The target is the IIB component of a hyaluronate-oligosaccharide-specific phosphotransferase system (PTS) from Lactobacillales. The site combines helical surfaces with neighbouring loops, and the starting design is a 70-residue helical minibinder. All structures and binding effects here are computed, and confirming them would take experiments.

Target sequence: MIKELRVDDRLIHGQVALTWPGHLGTSHIVVANDAASKNEMQQSALKMSVQGTAKVLVRDVSGAIKLFQNPKAQNIPMFVVVNQVKDAERIFTGLNGQQIERINIANVGRFDGIDKSQKTEITGSILLTADDKEAAVKLLKSGTNVVHQVIPTDKADKFSNLLKEQ

Starting binder: MVSEELIKLTSNEADSASYRYVNEKSFKKFEKEFEKLLKKFGVSEKDVKELMKLFKKLYKEFLKERRKQQ

Folding the sequences together gives this model.
């Protein structure tokens, strides 16, 4: 069961490493990222960030979907992290919208090298390219629970409300 | 030359360390492990020295910021 499918443009950092796993009741973090799956140094650094708190698995997005489709995954509470909204949509679609309790669009678009003028700014931490905006709209139309909550003590805002306010 | 990728990786590790390792002893252990990781993956001795200097600087800045918010 995926307790949270989180979009975070730094993947595992600061409070993501230390506060969210305990809040979600998860001991496993799955980083689903095509670039990270091919970068052994980055994988080692991600694992080092949470050493002693959680186990980290790094997979490309297709491999993560295959992992979640395994019947044994149903009994394991998981925290899943991607760095783009379109990758969250790929996972959601690959699982036919199943096994995901909520999607959290937390931090997007701050570090991709694309000029801010080419993005829709939802908040200071959410800057959507056209592709990410399209993916977000698709997720909202599915009726799945989509929120924005950077840290566990924040109010979880419905993402549909944030997108309408722009 | 220190790549933008290595700078980002170092910053993220320093941020995480500021939450996990709030005393000098535990930070020194983590610092040695991070230096060992950079060397394991073939980062040049010159670049390791620069990155470890940046790591310590960022860790101290992040730690100071965490304490202000409490």
């Amino acid at each position: 069961m995926i307790k949270e499918l989180r979009v975070d443009d730094r993947l595992i950092h600061g409070q993501v490493a230390l506060t969210w796993p305990g809040h979600l009741g998860t001991s496993h973090i799955v980083v689903a990222n095509d670039a990270a799956s091919k970068n052994e140094m980055q994988q080692s650094a991600l694992k080092m960030s949470v050493q002693g708190t959680a186990k980290v698995l790094v997979r490309d997005v297709s491999g993560a979907i295959k992992l979640f489709q395994n019947p044994k995954a149903q009994n394991i509470p998981m925290f899943v992290v991607v760095n783009q909204v379109k990758d969250a949509e790929r996972i959601f679609t690959g699982l036919n919208g199943q096994q995901i309790e909520r999607i959290n669009i937390a931090n997007v678009g701050r570090f991709d090298g694309i000029d801010k003028s080419q993005k829709t700014e939802i908040t200071g931490s959410i800057l959507l390219t056209a592709d990410d905006k399209e993916a977000a709209v698709k997720l909202l139309k599915s009726g799945t629970n989509v929120v924005h909550q950077v840290i566990p003590t924040d109010k979880a805002d419905k993402f549909s409300n944030l997108l309408k306010e722009q | 030359m220190v790549s933008e990728e290595l700078i980002k990786l170092t910053s993220n590790e320093a941020d995480s360390a500021s939450y996990r390792y709030v005393n000098e002893k535990s930070f020194k252990k983590f610092e040695k492990e991070f230096e060992k990781l950079l060397k394991k993956f073939g980062v040049s001795e010159k670049d390791v020295k620069e990155l470890m200097k940046l790591f310590k600087k960022l860790y101290k800045e992040f730690l100071k910021e965490r304490r202000k918010q409490q």

The binder's first helix runs past target Arg10, Gly14, Ala45 and Ser49, while its second lies against target Met41, Ser44 and Met48. Each mutant is built on and compared with the incumbent, the best design so far.

The K8F/N12Y form of the binder is predicted to grip far less tightly. Binder Lys8 originally grazes target Phe111, and binder Asn12 skims target Arg10, Ile12 and His13. With aromatic rings at both positions, no reliable bound arrangement emerges, so contacts cannot explain the loss.

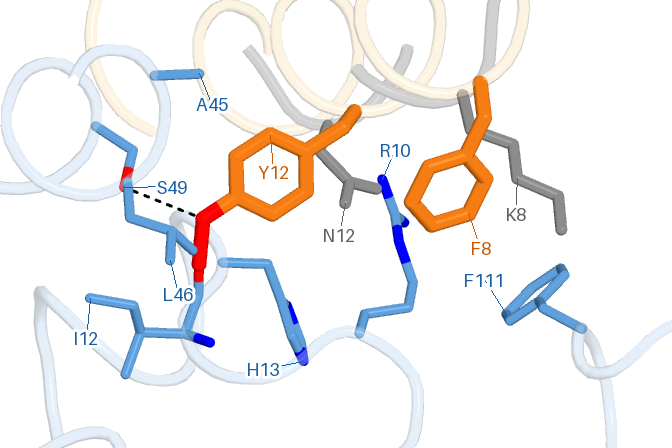
K8F and N12Y near target Arg10, His13 and Phe111, with old side chains gray, new ones orange and target residues blue. The close-ups each come from a single predicted structure, whose polar contacts are dashed; the text counts only contacts that most of the models share.

In silico, Y19W with F41I should lower affinity sharply. Binder Tyr19 rests on target Gly14, Gln15 and Leu18 and hydrogen-bonds to Gln15, while binder Phe41 covers target Glu40, Met41 and Ser44. The mutant cannot be placed confidently, perhaps because both aromatic contacts are reshaped at once.

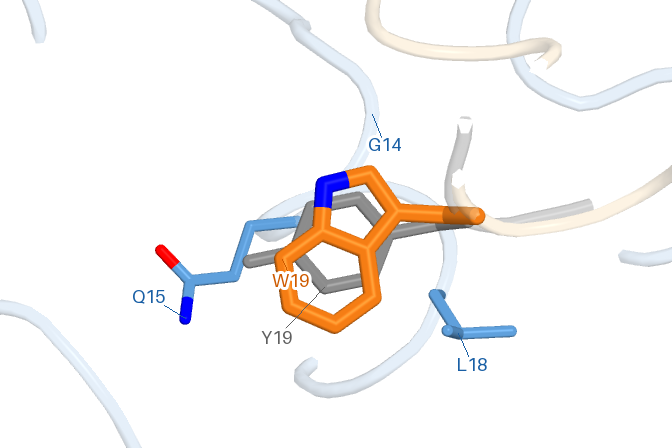
Y19W beside target Gly14, Gln15 and Leu18.

With L9I and E33Q in place, the binder is expected to roughly match the incumbent. Binder residue 9 trades target Met41 and Ala45 for Gln42, and binder Gln33 gains a hydrogen bond to target Gln51. Neither swap is kept.

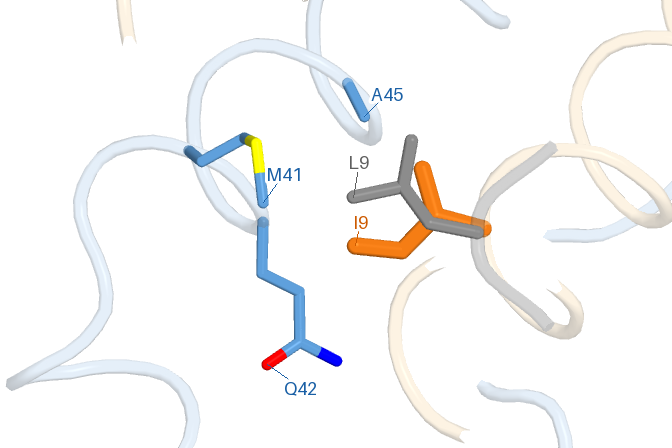
L9I among target Met41, Gln42 and Ala45.

As for E5L with E13L, the modelled binder ends up binding better and becomes the incumbent. Binder residue 5 loses its hydrogen bond to target Asn39. Binder Glu13 touches target Ala45 and hydrogen-bonds to Ser49, whereas its replacement nestles against target Met48 and Ser49. Leucine plausibly suits this uncharged patch better than a carboxylate, though either swap could be responsible.

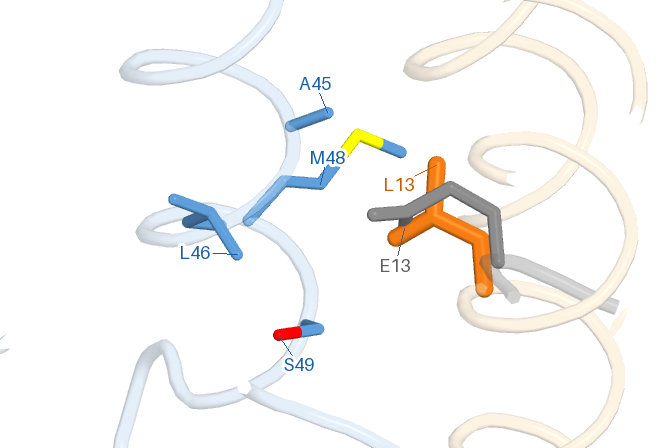
E13L facing target Ala45, Met48 and Ser49.

When D15Y and E33V are introduced into the incumbent, predicted binding declines steeply. Binder Asp15 had a salt bridge to target Arg10 and a hydrogen bond to the Gly14 backbone, while binder Glu33 only brushed target Met48 and Gln51. No dependable complex results, and the missing charge pair is a likely cause.

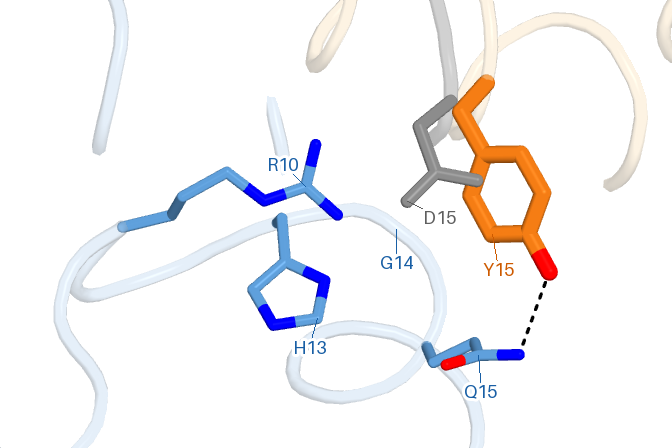
D15Y near target Arg10 and Gly14.

The L13Y/R20V form is computed to grip far less tightly. Binder Tyr13 keeps target Met48 but loses Ser49. Binder Val20 touches target Leu18 and Gln51, but its side chain cannot donate arginine's hydrogen bond to the Gln51 backbone. Either loss may matter.

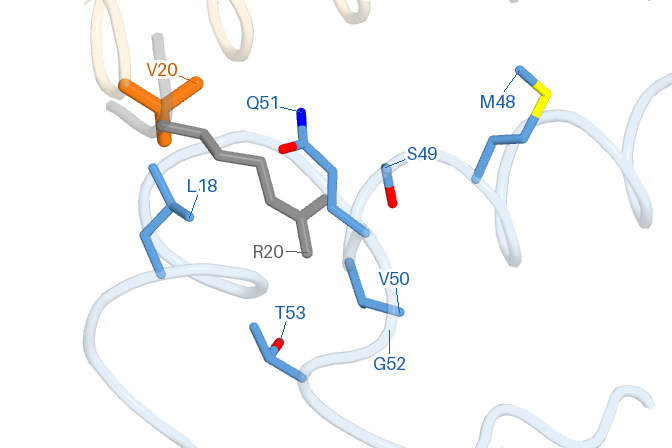
R20V beside target Leu18 and Gln51.

In silico, E33Q with F41Y should leave affinity about the same. Binder Gln33 settles against target Met48, and binder Tyr41 preserves the phenylalanine's packing while adding a hydrogen bond to target Ser44. That bond may merely replace one to water, and the incumbent stays.

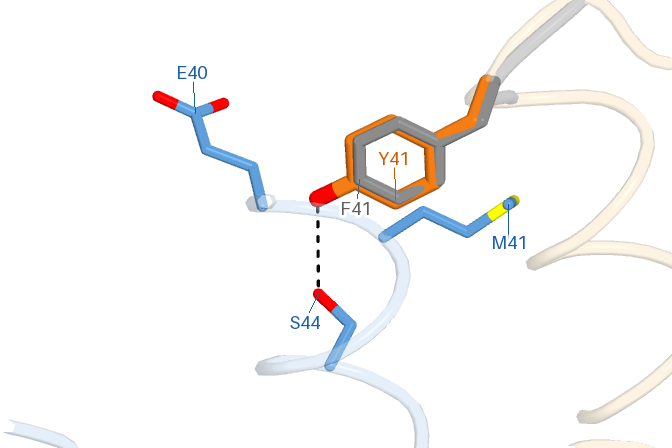
F41Y against target Glu40, Met41 and Ser44.

With E33W and F41M in place, the binder is predicted to fall far short of the incumbent. A bulky ring replaces binder Glu33 near target Met48, and a flexible chain replaces the flat ring covering target Met41 and Ser44. Without a trustworthy bound structure, the cause remains open.

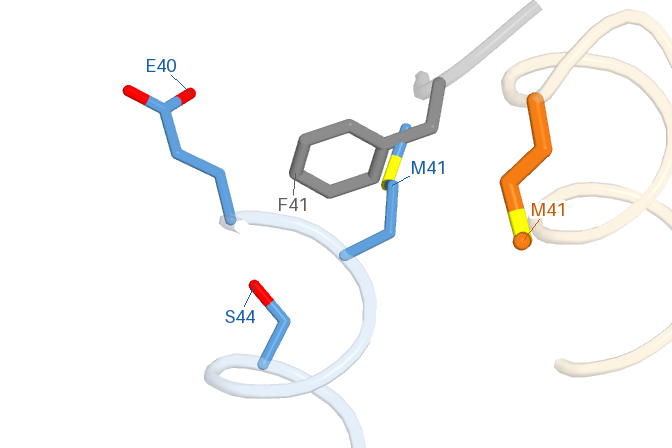
F41M near target Glu40, Met41 and Ser44.

As for L6I with N12W, the modelled binder binds about as well as before, and neither is retained. Binder Ile6 still meets target Met41. Binder Trp12 lies against target Arg10 and Phe111 but forfeits asparagine's hydrogen bond to the Arg10 backbone, possibly an even trade.

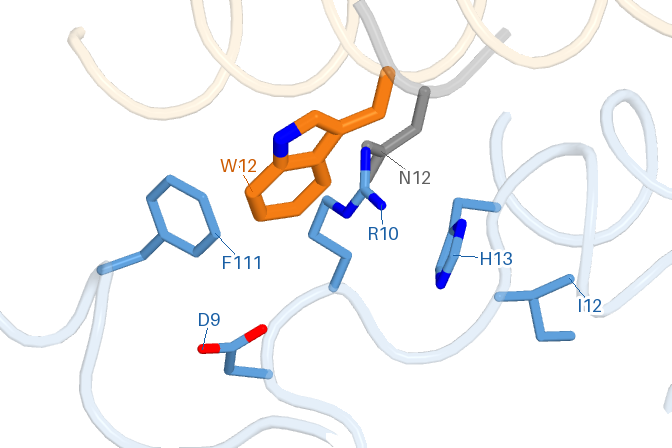
N12W beside target Arg10 and Phe111.

When L9I and S16V are introduced, predicted binding improves greatly, and both join the incumbent. Binder Ile9 keeps leucine's contacts with target Gln42 and Ala45. Binder Val16 retains serine's contact with target Ser49 and also reaches His13, while binder Asn12 gains another hydrogen bond to target Arg10. Since L9I earlier belonged to a neutral pair, fuller packing by valine is the likelier explanation.

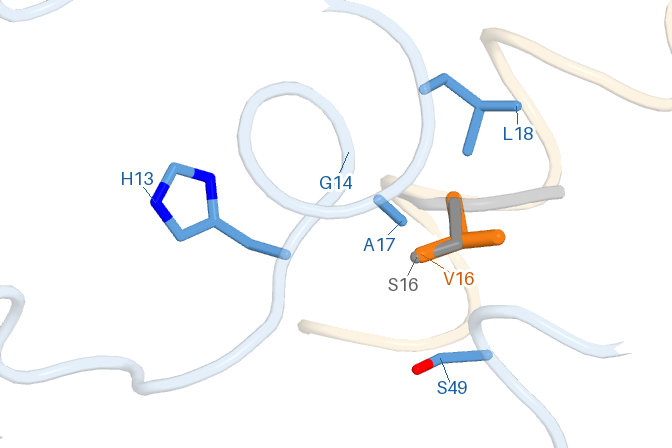
S16V near target His13 and Ser49.

The K8Q/K36N form is expected to grip about as tightly, and is set aside. Binder Lys8 leans on target Phe111 and hydrogen-bonds to its backbone, whereas glutamine bonds to the backbone of target Asp9 instead. Binder residue 36, on the second helix, makes no lasting contact either way.

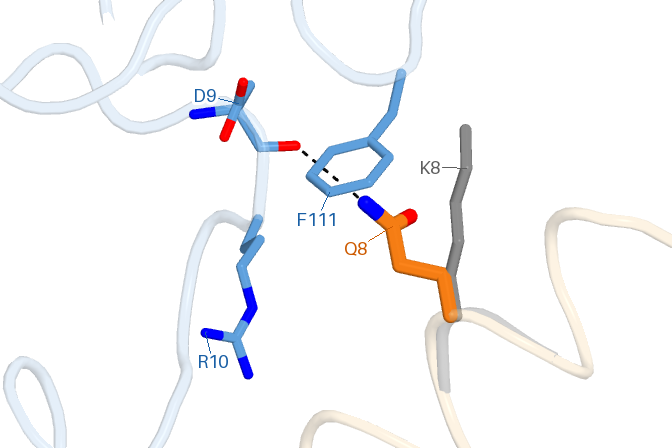
K8Q near target Asp9 and Phe111.

In silico, R20Y with F30V should lower affinity greatly. Binder residue 20 moves its hydrogen bond from the backbone of target Gln51 to that of Ala17, and the smaller binder Val30 loses phenylalanine's contact with target Met48. Binder Tyr19 also loses packing against target Gln15 and Thr19, suggesting a wider disturbance.

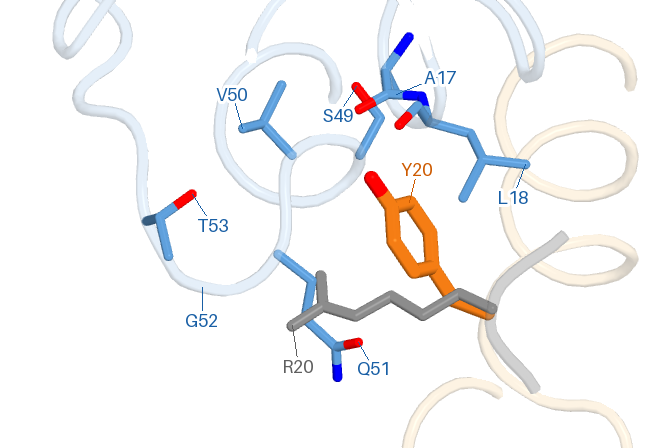
R20Y among target Ala17, Leu18 and Gln51.

With V16R and E33D in place, the binder is predicted to underperform the incumbent. Binder Arg16 loses valine's contact with target His13 but hydrogen-bonds to the target backbone at Ile12, Ala45, Leu46 and Met48; binder Asp33 stays peripheral. Burying a large charged group may cost more than these bonds return.

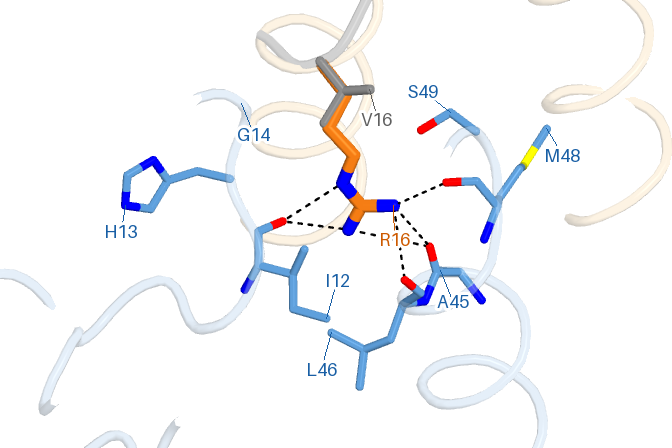
V16R among target Ile12, Ala45, Leu46 and Met48.

As for D15Y with F41V, the modelled binder ends up binding far worse. Binder Tyr15 touches target Gly14 and Leu18 and hydrogen-bonds to Gln15, but the salt bridge to target Arg10 is gone. Binder Val41 holds target Met41 while losing Glu40 and Ser44. Both losses plausibly contribute.

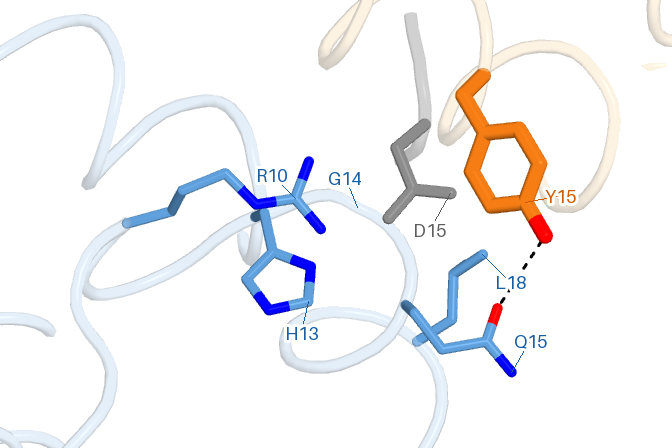
D15Y beside target Arg10, Gly14, Gln15 and Leu18.

When V16S and E33Q are introduced, computed binding declines. Binder Ser16 keeps target Ser49 but no longer reaches His13, and binder Gln33 rests on target Met48. Because E33Q appeared in neutral pairs before, this reversion supports a role for the valine.

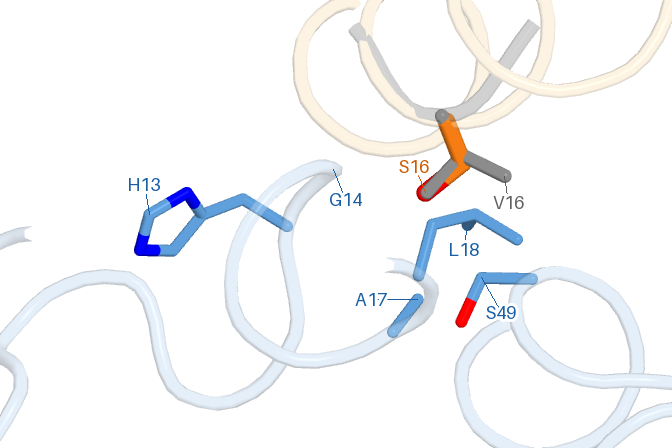
V16S near target His13 and Ser49.

The L13W/V16H form is predicted to grip far less tightly. Binder Leu13 and Val16 sit one helical turn apart, and both touch target Ser49. Larger rings may crowd this spot, although no reliable complex is available to show it.

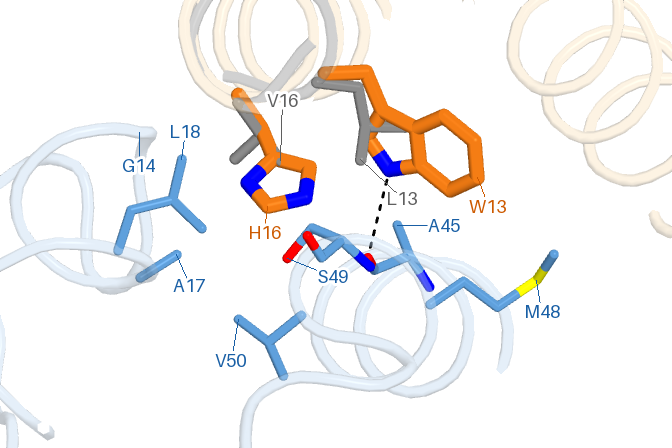
L13W and V16H facing target Gly14, Met48 and Ser49.

In silico, V16P with F34Y should reduce affinity severely. Binder Pro16 touches target Gly14 instead of His13 and Ser49, while binder residue 34 stays in marginal contact with target Met48. Proline may distort the first helix, consistent with packing lost at binder Leu5, Ile9 and Tyr19.

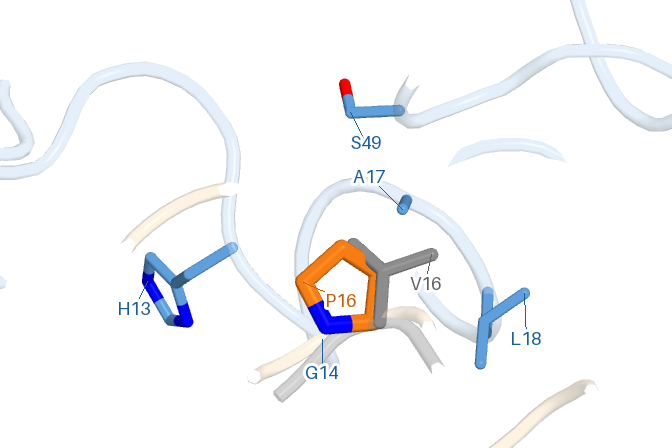
V16P beside target His13, Gly14 and Ser49.

With K8L and N12Y in place, the binder is expected to trail the incumbent by far. Binder Leu8 lies against target Arg10 and Phe111, and binder Tyr12 against target His13 and Ala45. The former hydrogen bonds to target Phe111 and Arg10 disappear, and the new packing apparently does not compensate.

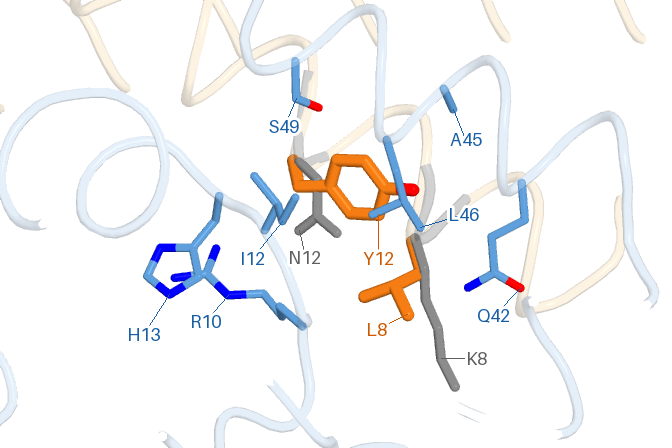
K8L and N12Y near target Arg10, His13 and Ala45.

The best design overall carries E5L, L9I, E13L and S16V. It has a confidently modelled interface and is predicted to bind far better than the start.

Final binder: MVSELLIKITSNLADVASYRYVNEKSFKKFEKEFEKLLKKFGVSEKDVKELMKLFKKLYKEFLKERRKQQ

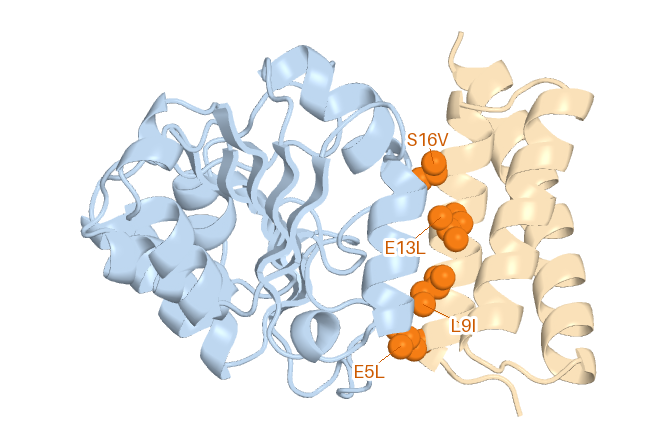
The final complex, with the target pale blue, the binder pale orange and side chains that differ from the start as orange spheres.

For this target, the predictions favor modest aliphatic side chains along the binder's first helix: isoleucine or leucine at 9 against target Gln42 and Ala45, leucine at 13 against target Met48 and Ser49, and valine at 16 against target His13 and Ser49. Around these they favor polar partners, with binder Asp15 and Asn12 engaging target Arg10, binder Tyr19 engaging target Gln15, and binder Lys8 and Arg20 bonding to the backbone of target loops. On the second helix, they favor phenylalanine or tyrosine at 41 over target Met41 and Ser44, and phenylalanine at 30 beside target Met48.

The predictions disfavor designs that lose the salt bridge, remove those second-helix rings, replace binder Arg20, put aromatics at 13, or place arginine, histidine or proline at 16. A hydrophobic residue at 8 combined with tyrosine at 12 also fares poorly, although tryptophan is tolerated at 12. Since every mutant carries paired swaps, these single-position preferences remain inferences.